The target was peptide deformylase from a bacterium of the candidate phyla, an enzyme that removes the formyl group from newly made proteins. The sequence used may represent a single domain.

Target sequence: MNLKILIGTKNKTLRTPSEPIRKTDSKIKKLIKDMDETIYAQNGVGLAAPQVGTNLRLILARLNSNTDSEVLVHLINPEIVYFSKETVEEEEGCLSVPKRWGLVNRSKEIIVRFITPKNQPQTLKLEGLNARIVQHEIDHLDGILFTDKAKNIHEKKATEKETTI

The binder was a minibinder of 73 residues.

Starting sequence: MSLIEEAQKKSTPNGKYEFISEPFKKGDIIYAYAKDENGQEVLLVLKDKEPMIVKARDIEDAKNLAEFLIENA

Folding the sequences together gives this model.
């Protein structure tokens, strides 16, 4: 099912810290399936459960997006255990804050830990856009929007193509 | 200089650490299991210039993280 995206920098659900998922039951599996459909329907490279009305610690990331190596990863209870000191400043947008873009400084490299939908622990070392996506989506789980961190916030023209994290 | 003394010197710019066990070396990189000043357990990955401080849940987790980093070095 294609889920509705919650919108607004003052939306209560978007600002509520999300709770850990304790068990990957049928409810969580349905949420994952619906979020899979939603991320592609919205042409997003990342999606967090709060954006679809559920304050649970679940994110989706399209790693290596728009390449032959693209993979959609489901991260349950993700935790960043390492942030590189080196950072990169790039423009970000968000499905939950439409028409706004801004420059956000993110760690160039992270190590993230999470549980898969099959209840398997996993560790990934991510860099570049992959690291940016995961940092952006984990912020959603803490009630943080990119506009809290961005500078030069602006609206893009209607004719410009935008990839939304 | 002993390995623990070298590890203490390399880690000092980022803070003070209490080493939980003897550091070990793989190639030019020193790996150390430690606690920071707040009691947070960490894996220290010590190169000449820039230490990595990796958050760990406990010593066993820090060992698993070290193996992950060695395999993906």
């Amino acid at each position: 099912m294609n889920l509705k995206i919650l919108i607004g920098t003052k939306n209560k659900t978007l600002r509520t810290p999300s709770e850990p998922i304790r068990k990957t039951d049928s409810k969580i599996k349905k949420l994952i399936k619906d979020m899979d459909e939603t991320i592609y329907a919205q042409n997003g490279v990342g999606l967090a459960a709060p954006q679809v009305g559920t304050n649970l610690r679940l994110i989706l990331a399209r790693l290596n997006s728009n390449t032959d190596s693209e993979v959609l990863v489901h991260l349950i209870n993700p935790e960043i255990v390492y942030f590189s000191k080196e950072t990169v400043e790039e423009e970000e947008g968000c499905l939950s804050v439409p028409k706004r873009w801004g420059l956000v400084n993110r760690s160039k490299e992270i190590i993230v830990r999470f549980i898969t939908p099959k209840n398997q622990p996993q560790t990934l070392k991510l860099e570049g856009l992959n690291a940016r996506i995961v940092q952006h989506e984990i912020d959603h789980l803490d009630g943080i929007l990119f506009t809290d961190k961005a500078k030069n916030i602006h609206e893009k023209k209607a004719t410009e193509k935008e990839t939304t994290i | 200089m002993s390995l623990i003394e070298e590890a203490q010197k390399k880690s000092t710019p980022n803070g003070k650490y209490e080493f939980i066990s003897e550091p070990f070396k793989k190639g030019d990189i020193i790996y150390a299991y430690a606690k920071d000043e707040n009691g947070q357990e960490v894996l220290l990955v010590l190169k000449d210039k820039e230490p990595m401080i990796v958050k760990a849940r406990d010593i066993e987790d820090a060992k698993n993280l070290a193996e992950f980093l060695i395999e993906n070095a």

The site lay mainly on the target's β-strands, at Glu79, Val81, Tyr82, Ile111, Arg113, Thr123, Leu124 and Lys125, with Lys85 in a nearby loop. The binder faced it with its fourth strand, the following loop and its second helix. All structures and outcomes described here were computed, and none was measured in an experiment. Each round changed the best binder so far, called the incumbent, and was compared with it.

## Round 1: Positions 57 and 61

The first changes were Arg57→Asn and Asp61→Lys. The binder's Arg57, in a loop, formed a salt bridge with target Glu79 and lay near target Arg113, while Asp61, in the second helix, formed a salt bridge with that arginine.

Predicted affinity fell sharply, and the model could not place the variant with confidence. Asparagine lacks the charge to pair with Glu79, and lysine would probably repel Arg113, so either change could have been responsible.

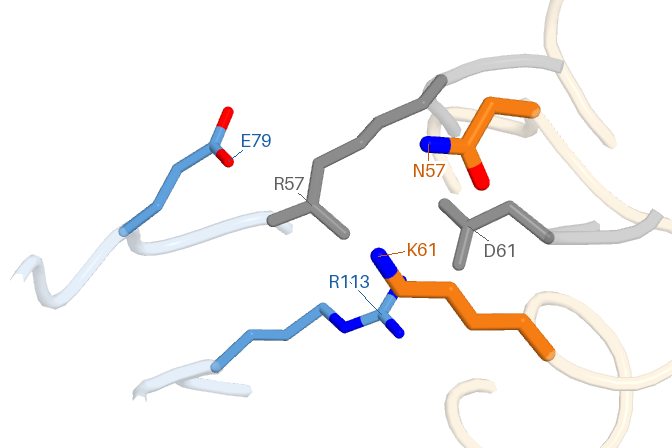
Arg57→Asn and Asp61→Lys overlaid on the earlier design's pose, with old side chains in gray, new ones in orange and target Glu79 and Arg113 in blue. Only one of the repeated predictions is pictured each time, with dashes for its possible hydrogen bonds; the discussion ignores those that don't recur across predictions.

## Round 2: Positions 54 and 68

Val54→Ile was combined with Phe68→Ile. Val54, in the fourth strand, rested against target Val81 and Tyr82. Phe68, in the second helix, lay across target Thr123, Leu124 and Lys125.

The variant ranked far lower. Ile54 kept the valine's contacts and reached target Ile111, but Ile68 retained only Thr123, and binder Glu50 came near the like charge of target Glu86. A branched side chain plausibly could not cover the surface that the flat ring had, although the pairing left the cause uncertain.

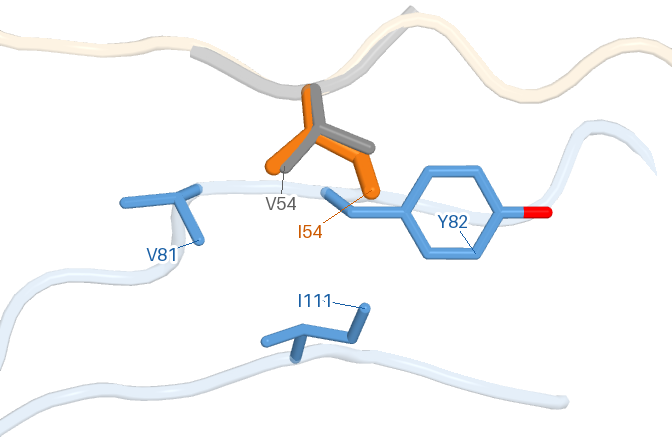
Val54→Ile beside target Val81, Tyr82 and Ile111.

## Round 3: Positions 65 and 68

Leu65→Asn and Phe68→Leu both altered the second helix, where Leu65 leaned on target Arg113 and Phe68 covered the target strand from Thr123 to Lys125.

By the model, this variant was much less likely to bind, and no reliable pose emerged. An arginine's long side chain offers nonpolar surface, which may suit leucine better than polar asparagine. Losing the ring at 68 could equally have mattered.

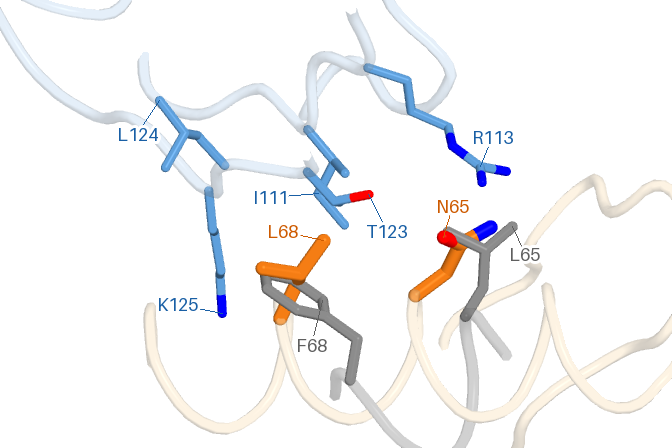
Leu65→Asn and Phe68→Leu superimposed on the earlier design's pose, with target Ile111, Arg113, Thr123, Leu124 and Lys125.

## Round 4: Positions 53 and 61

Ile53→His replaced a fourth-strand residue that only grazed target Val81 and Tyr82. It came with Asp61→Ala, at the salt bridge to target Arg113.

The pair was predicted to be severely damaging, and the binder's placement was again uncertain. As in round 1, the acid at 61 was gone, which suggested that its salt bridge mattered. Histidine might also have unsettled the binder's strand.

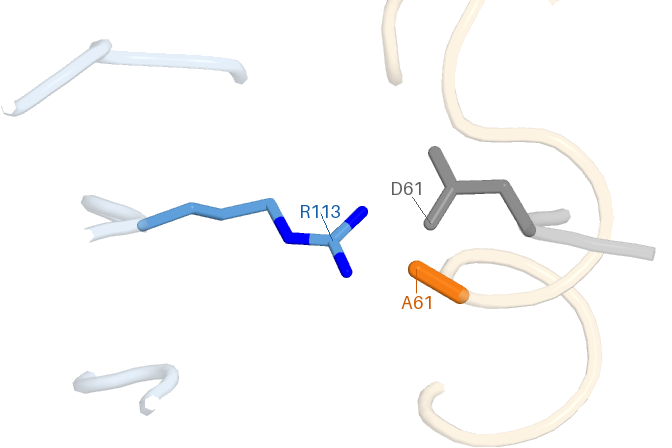
Asp61→Ala near target Arg113, with the variant laid over the earlier design's pose.

## Round 5: Position 55

Lys55→Ile was made alone. This fourth-strand lysine lay against target Val81, and the two residues shared a backbone hydrogen bond.

The design ranked lower. Ile55 preserved both the packing and the hydrogen bond, so these contacts did not explain the loss. One possibility was that a positive charge was useful so near target Glu79.

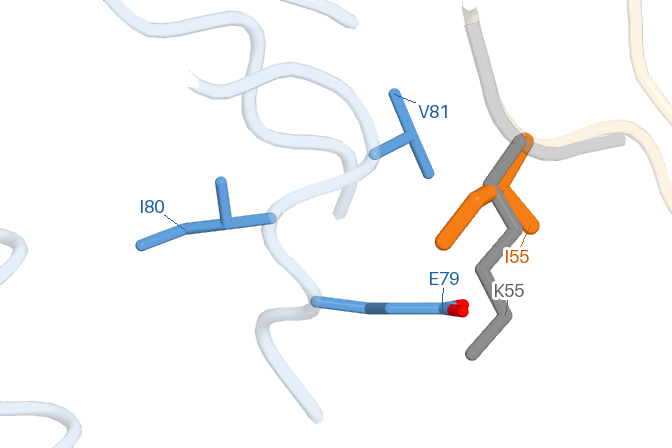
Lys55→Ile with target Glu79, Ile80 and Val81.

## Round 6: Positions 12 and 47

Thr12→Glu, in the first helix, accompanied Lys47→Arg, in a loop. Neither original residue made steady contact with the target.

Predicted affinity rose, and the variant became the incumbent with both changes. Glu12 had no steady partner, Arg47 brushed target Tyr82, and binder Glu50 now settled against target Lys85. A small adjustment of the loop may have helped, but neither change could be credited separately.

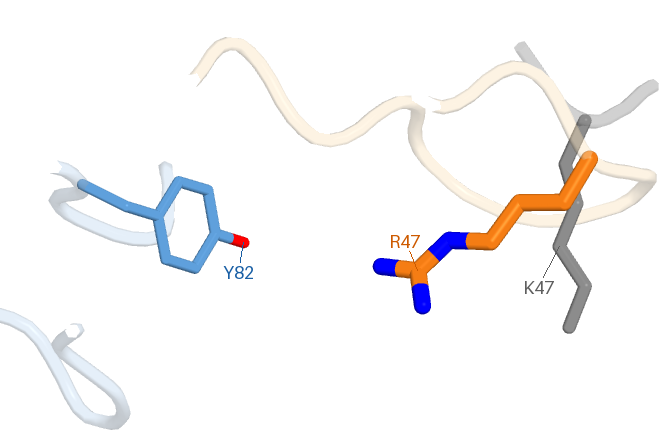
Lys47→Arg beside target Tyr82.

## Round 7: Positions 50 and 71

Glu50→Asp shortened the loop residue lying against target Lys85. Glu71→Lys reversed a charge in the second helix that had no steady target partner.

The changes were predicted to be tolerated, without a gain, so the incumbent stayed. Asp50 only skimmed Lys85, and Lys71 found no partner. Close packing at 50 thus seemed dispensable, at least with the negative charge preserved.

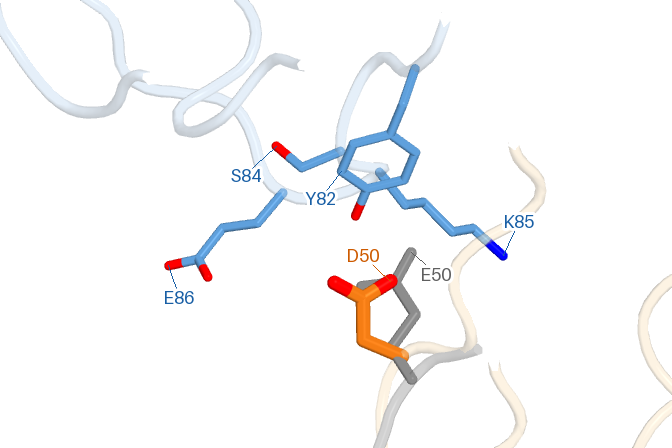
Glu50→Asp among target Tyr82, Ser84, Lys85 and Glu86.

## Round 8: Positions 50 and 68

Glu50→Asp was next paired with Phe68→Ile, altering the binder's contacts with target Lys85 and with the Thr123 to Lys125 stretch.

A steep fall in predicted affinity followed. Asp50 lightly touched target Tyr82, binder Arg57 moved against target Arg113, and Ile68 again held only Thr123. Because Asp50 had been tolerated in round 7, the missing ring was the likelier cause.

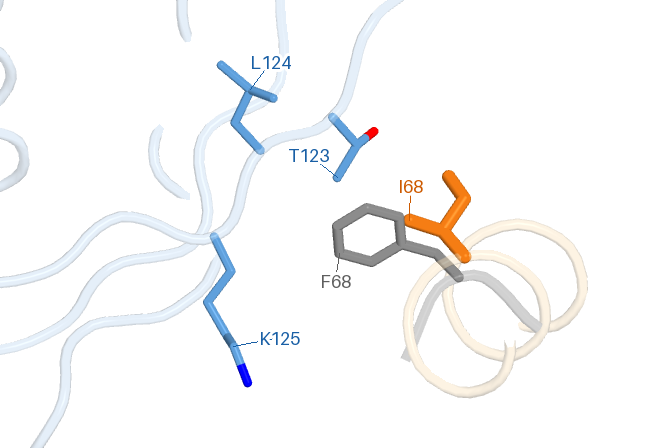
Phe68→Ile opposite target Thr123, Leu124 and Lys125.

## Round 9: Positions 47 and 69

The changes were Arg47→Glu and Leu69→Trp. Arg47 had slight contact with target Tyr82, as Leu69, in the second helix, did with target Ile111 and Lys125.

This design ranked well below the incumbent. Glu47 lost touch with the target, whereas Trp69 pressed on Tyr82 and Ile111, and binder Phe68 also reached Ile111. The added packing therefore did not ensure a better design. Tryptophan may have crowded the interface, or the charge reversal may have been costly.

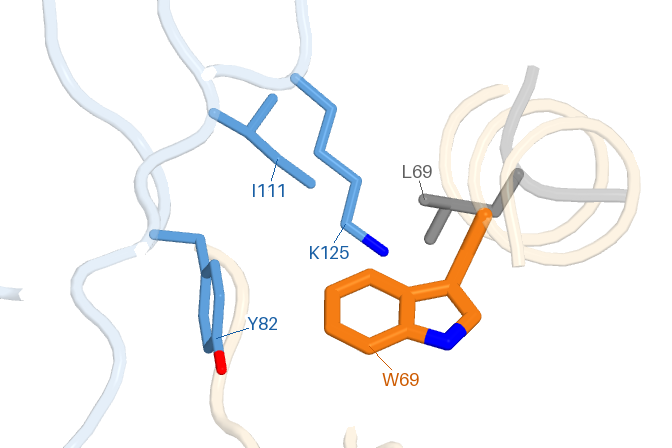
Leu69→Trp with target Tyr82, Ile111 and Lys125.

## Round 10: Position 68

Phe68→Val was the sole change, replacing the ring that spanned target Thr123, Leu124 and Lys125.

The model judged the variant far less likely to bind. Like isoleucine, valine reached only Thr123. Here the loss could be assigned to position 68, and being hydrophobic was evidently not enough. The ring's breadth probably mattered, though valine is also less suited to a helix.

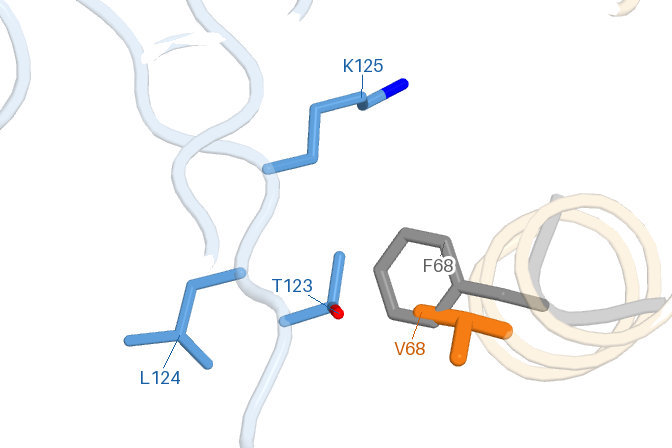
Phe68→Val facing target Thr123, Leu124 and Lys125.

## Round 11: Position 50

Glu50→Tyr put a neutral aromatic residue in place of the acid resting on target Lys85.

Predicted affinity fell. Tyr50 made no steady target contact, and a salt bridge that the incumbent formed between binder Lys55 and target Glu79 disappeared. Given the tolerance for aspartate, an acid at 50 may have helped to position the binder near Lys85.

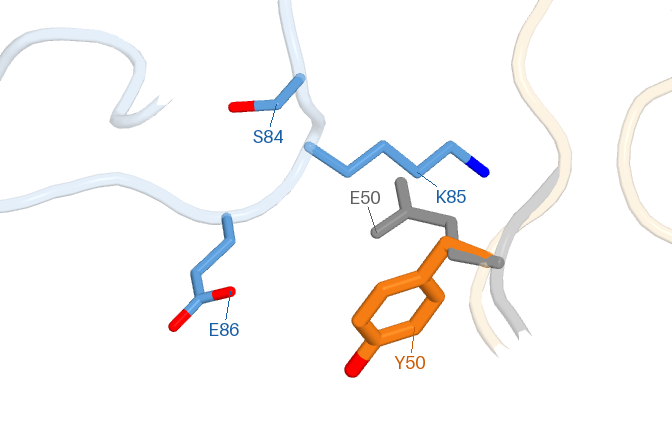
Glu50→Tyr near target Ser84, Lys85 and Glu86.

## Round 12: Position 41

Glu41→Ser altered the binder's third strand, at a residue with no steady target contact.

The change was predicted to be advantageous and was carried forward in the new incumbent. Ser41 had no steady contact either, so direct interactions did not account for the gain. An effect on the binder's fold or overall charge was possible.

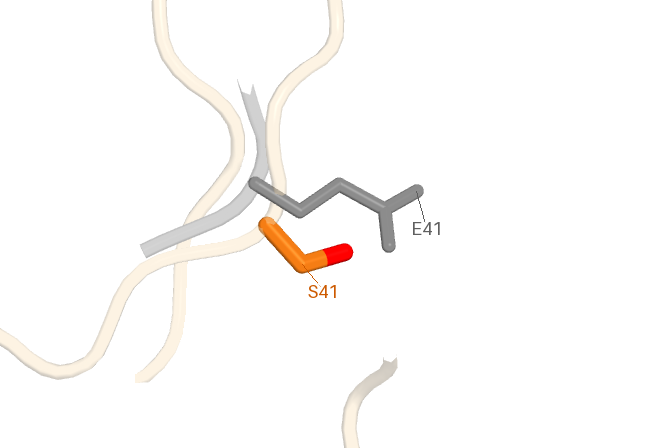
Glu41→Ser, with no target residue close enough to be drawn.

## Round 13: Position 57

Arg57→Lys exchanged one basic residue for another. In this incumbent, Arg57 remained near the like charge of target Arg113 but no longer bridged to target Glu79.

The ranking was essentially unchanged, and the incumbent was retained. Lys57 made no steady target contact. Arginine itself thus appeared unnecessary, and easing the apparent repulsion brought no evident benefit.

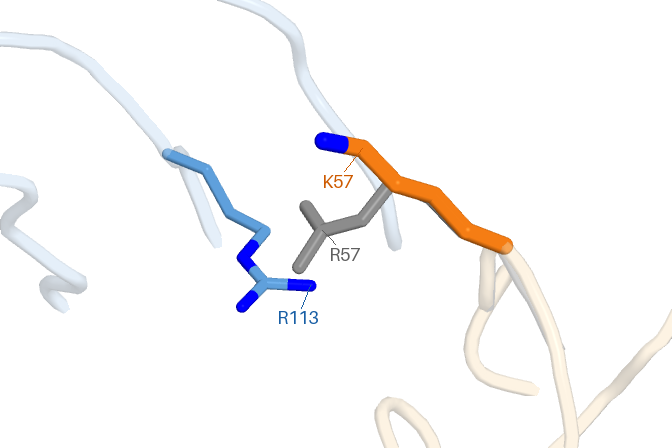
Arg57→Lys near target Arg113.

## Round 14: Positions 31 and 54

Tyr31→Phe, in the second strand, was made together with Val54→Ile. Tyr31 had no steady target contact, while Val54 by now nestled against target Val81, Tyr82 and Ile111.

The variant was less likely to bind, by the model. Phe31 stayed clear of the target and Ile54 kept the valine's partners, but binder Leu69 lost the packing on Ile111 that it had in the incumbent. Isoleucine's extra carbon may have displaced it, although an effect of Phe31 could not be excluded.

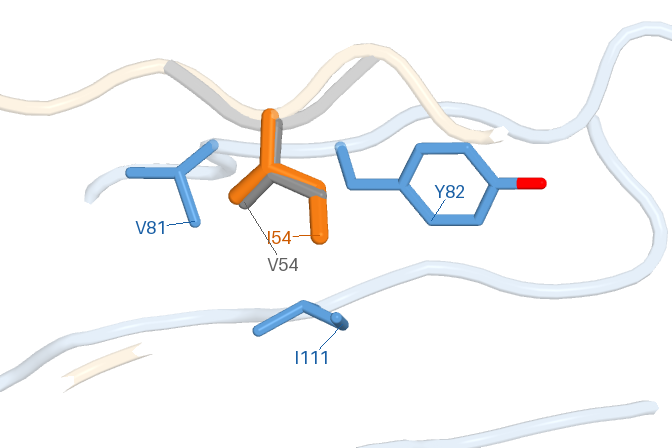
Val54→Ile against target Val81, Tyr82 and Ile111.

## Round 15: Positions 8 and 54

Gln8→Ile changed a first-helix residue without steady target contact. Val54→Ile again enlarged the side chain meeting target Val81, Tyr82 and Ile111.

The combination ranked lower. Ile8 found no partner, and Ile54 kept the same ones. Target Lys85 left binder Glu50, instead forming a backbone hydrogen bond with binder Ser11 and a salt bridge with Glu12. Leu69 once more lost its packing on Ile111, strengthening the inference that isoleucine crowded this patch, though it was never tried alone.

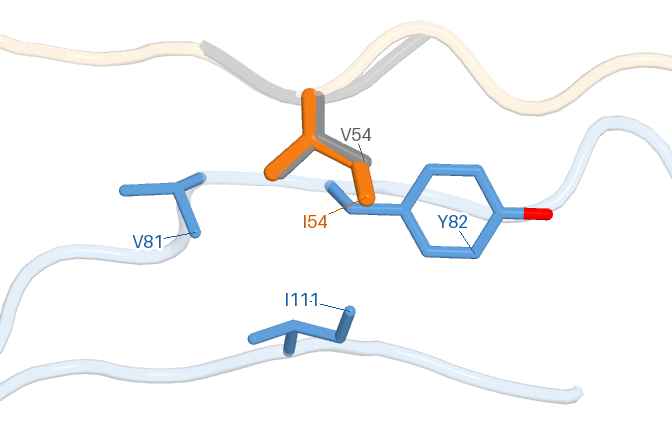
Val54→Ile and the surrounding target residues Val81, Tyr82 and Ile111.

## Round 16: Positions 54 and 57

Val54→Ala shrank the residue set against target Val81, Tyr82 and Ile111, and Arg57→Gln removed the positive charge near target Arg113.

Predicted affinity dropped greatly. Ala54 made only faint contact with Val81 and Tyr82, and Gln57 had no steady partner. Alanine probably left the hydrophobic patch underfilled. However, round 13 had preserved the charge at 57, so its removal here might also have contributed.

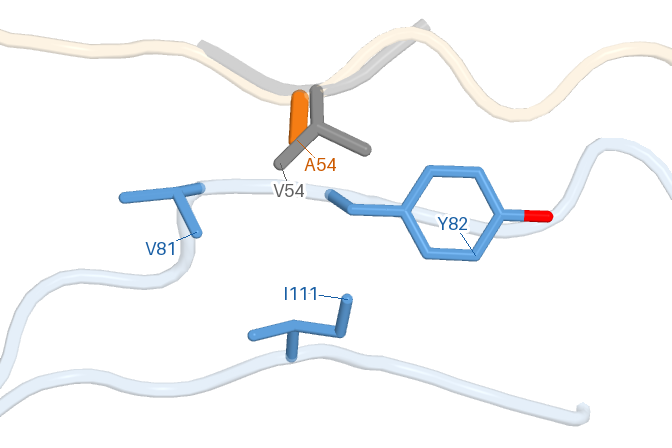
Val54→Ala with target Val81, Tyr82 and Ile111.

## Round 17: Positions 53 and 68

Ile53→Met was paired with Phe68→Tyr. Ile53 just reached target Val81 and Tyr82, and Phe68 covered target Thr123, Leu124 and Lys125.

Together they were predicted to be highly damaging. Met53 kept the same light contacts, and binder Arg47 gained a salt bridge with target Glu109. Tyr68 still lay on Thr123 and Leu124 but traded packing on Lys125 for a hydrogen bond to its backbone. The hydroxyl may have shifted the ring unfavorably, or methionine may have supported the strand less well.

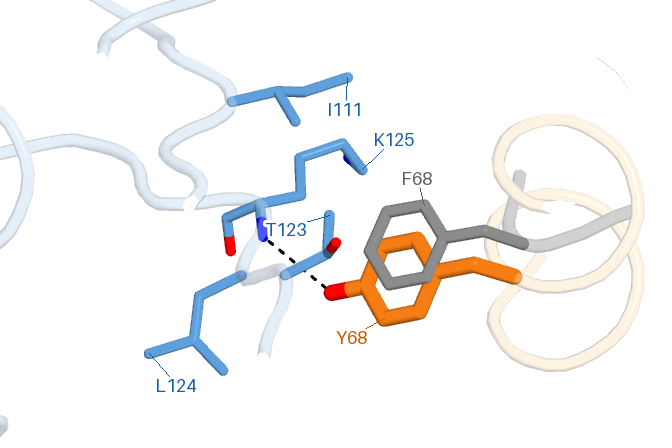
Phe68→Tyr with target Ile111, Thr123, Leu124 and Lys125.

## The resulting design

The best design was the incumbent from round 12, carrying Thr12→Glu, Glu41→Ser and Lys47→Arg. It ranked higher than the starting binder, and its interface was predicted with confidence.

Final sequence: MSLIEEAQKKSEPNGKYEFISEPFKKGDIIYAYAKDENGQSVLLVLRDKEPMIVKARDIEDAKNLAEFLIENA

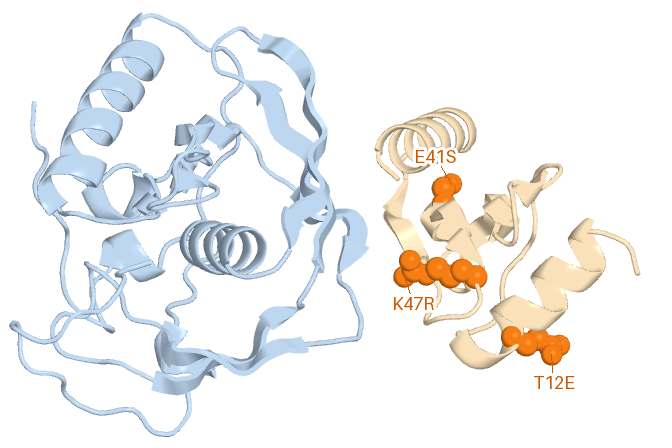
The whole final complex, with the target in pale blue, the binder in pale orange and the side chains that differ from the start as orange spheres.

The gains came from outside the central interface, for reasons the contacts did not settle. Within it, the predictions favored keeping the original chemistry. The binder's fourth strand carried Met52, never varied, on target Tyr82, and a valine at 54 on Val81, Tyr82 and Ile111. Lysine at 55 supplied a backbone hydrogen bond to Val81 and a salt bridge to Glu79. In the loops, the favored designs had an acid at 50, near target Lys85, and either arginine or lysine at 57.

On the second helix, the predictions favored phenylalanine at 68 across target Thr123 to Lys125, aspartate at 61 and leucine at 65 against Arg113, and leucine at 69 on Ile111. The evidence for 54, 61, 65 and 69 came only from paired changes. The predictions argued against replacing the ring at 68, removing the charges at 50, 55 or 61, resizing the valine at 54, and adding bulk at 69 merely to gain contact.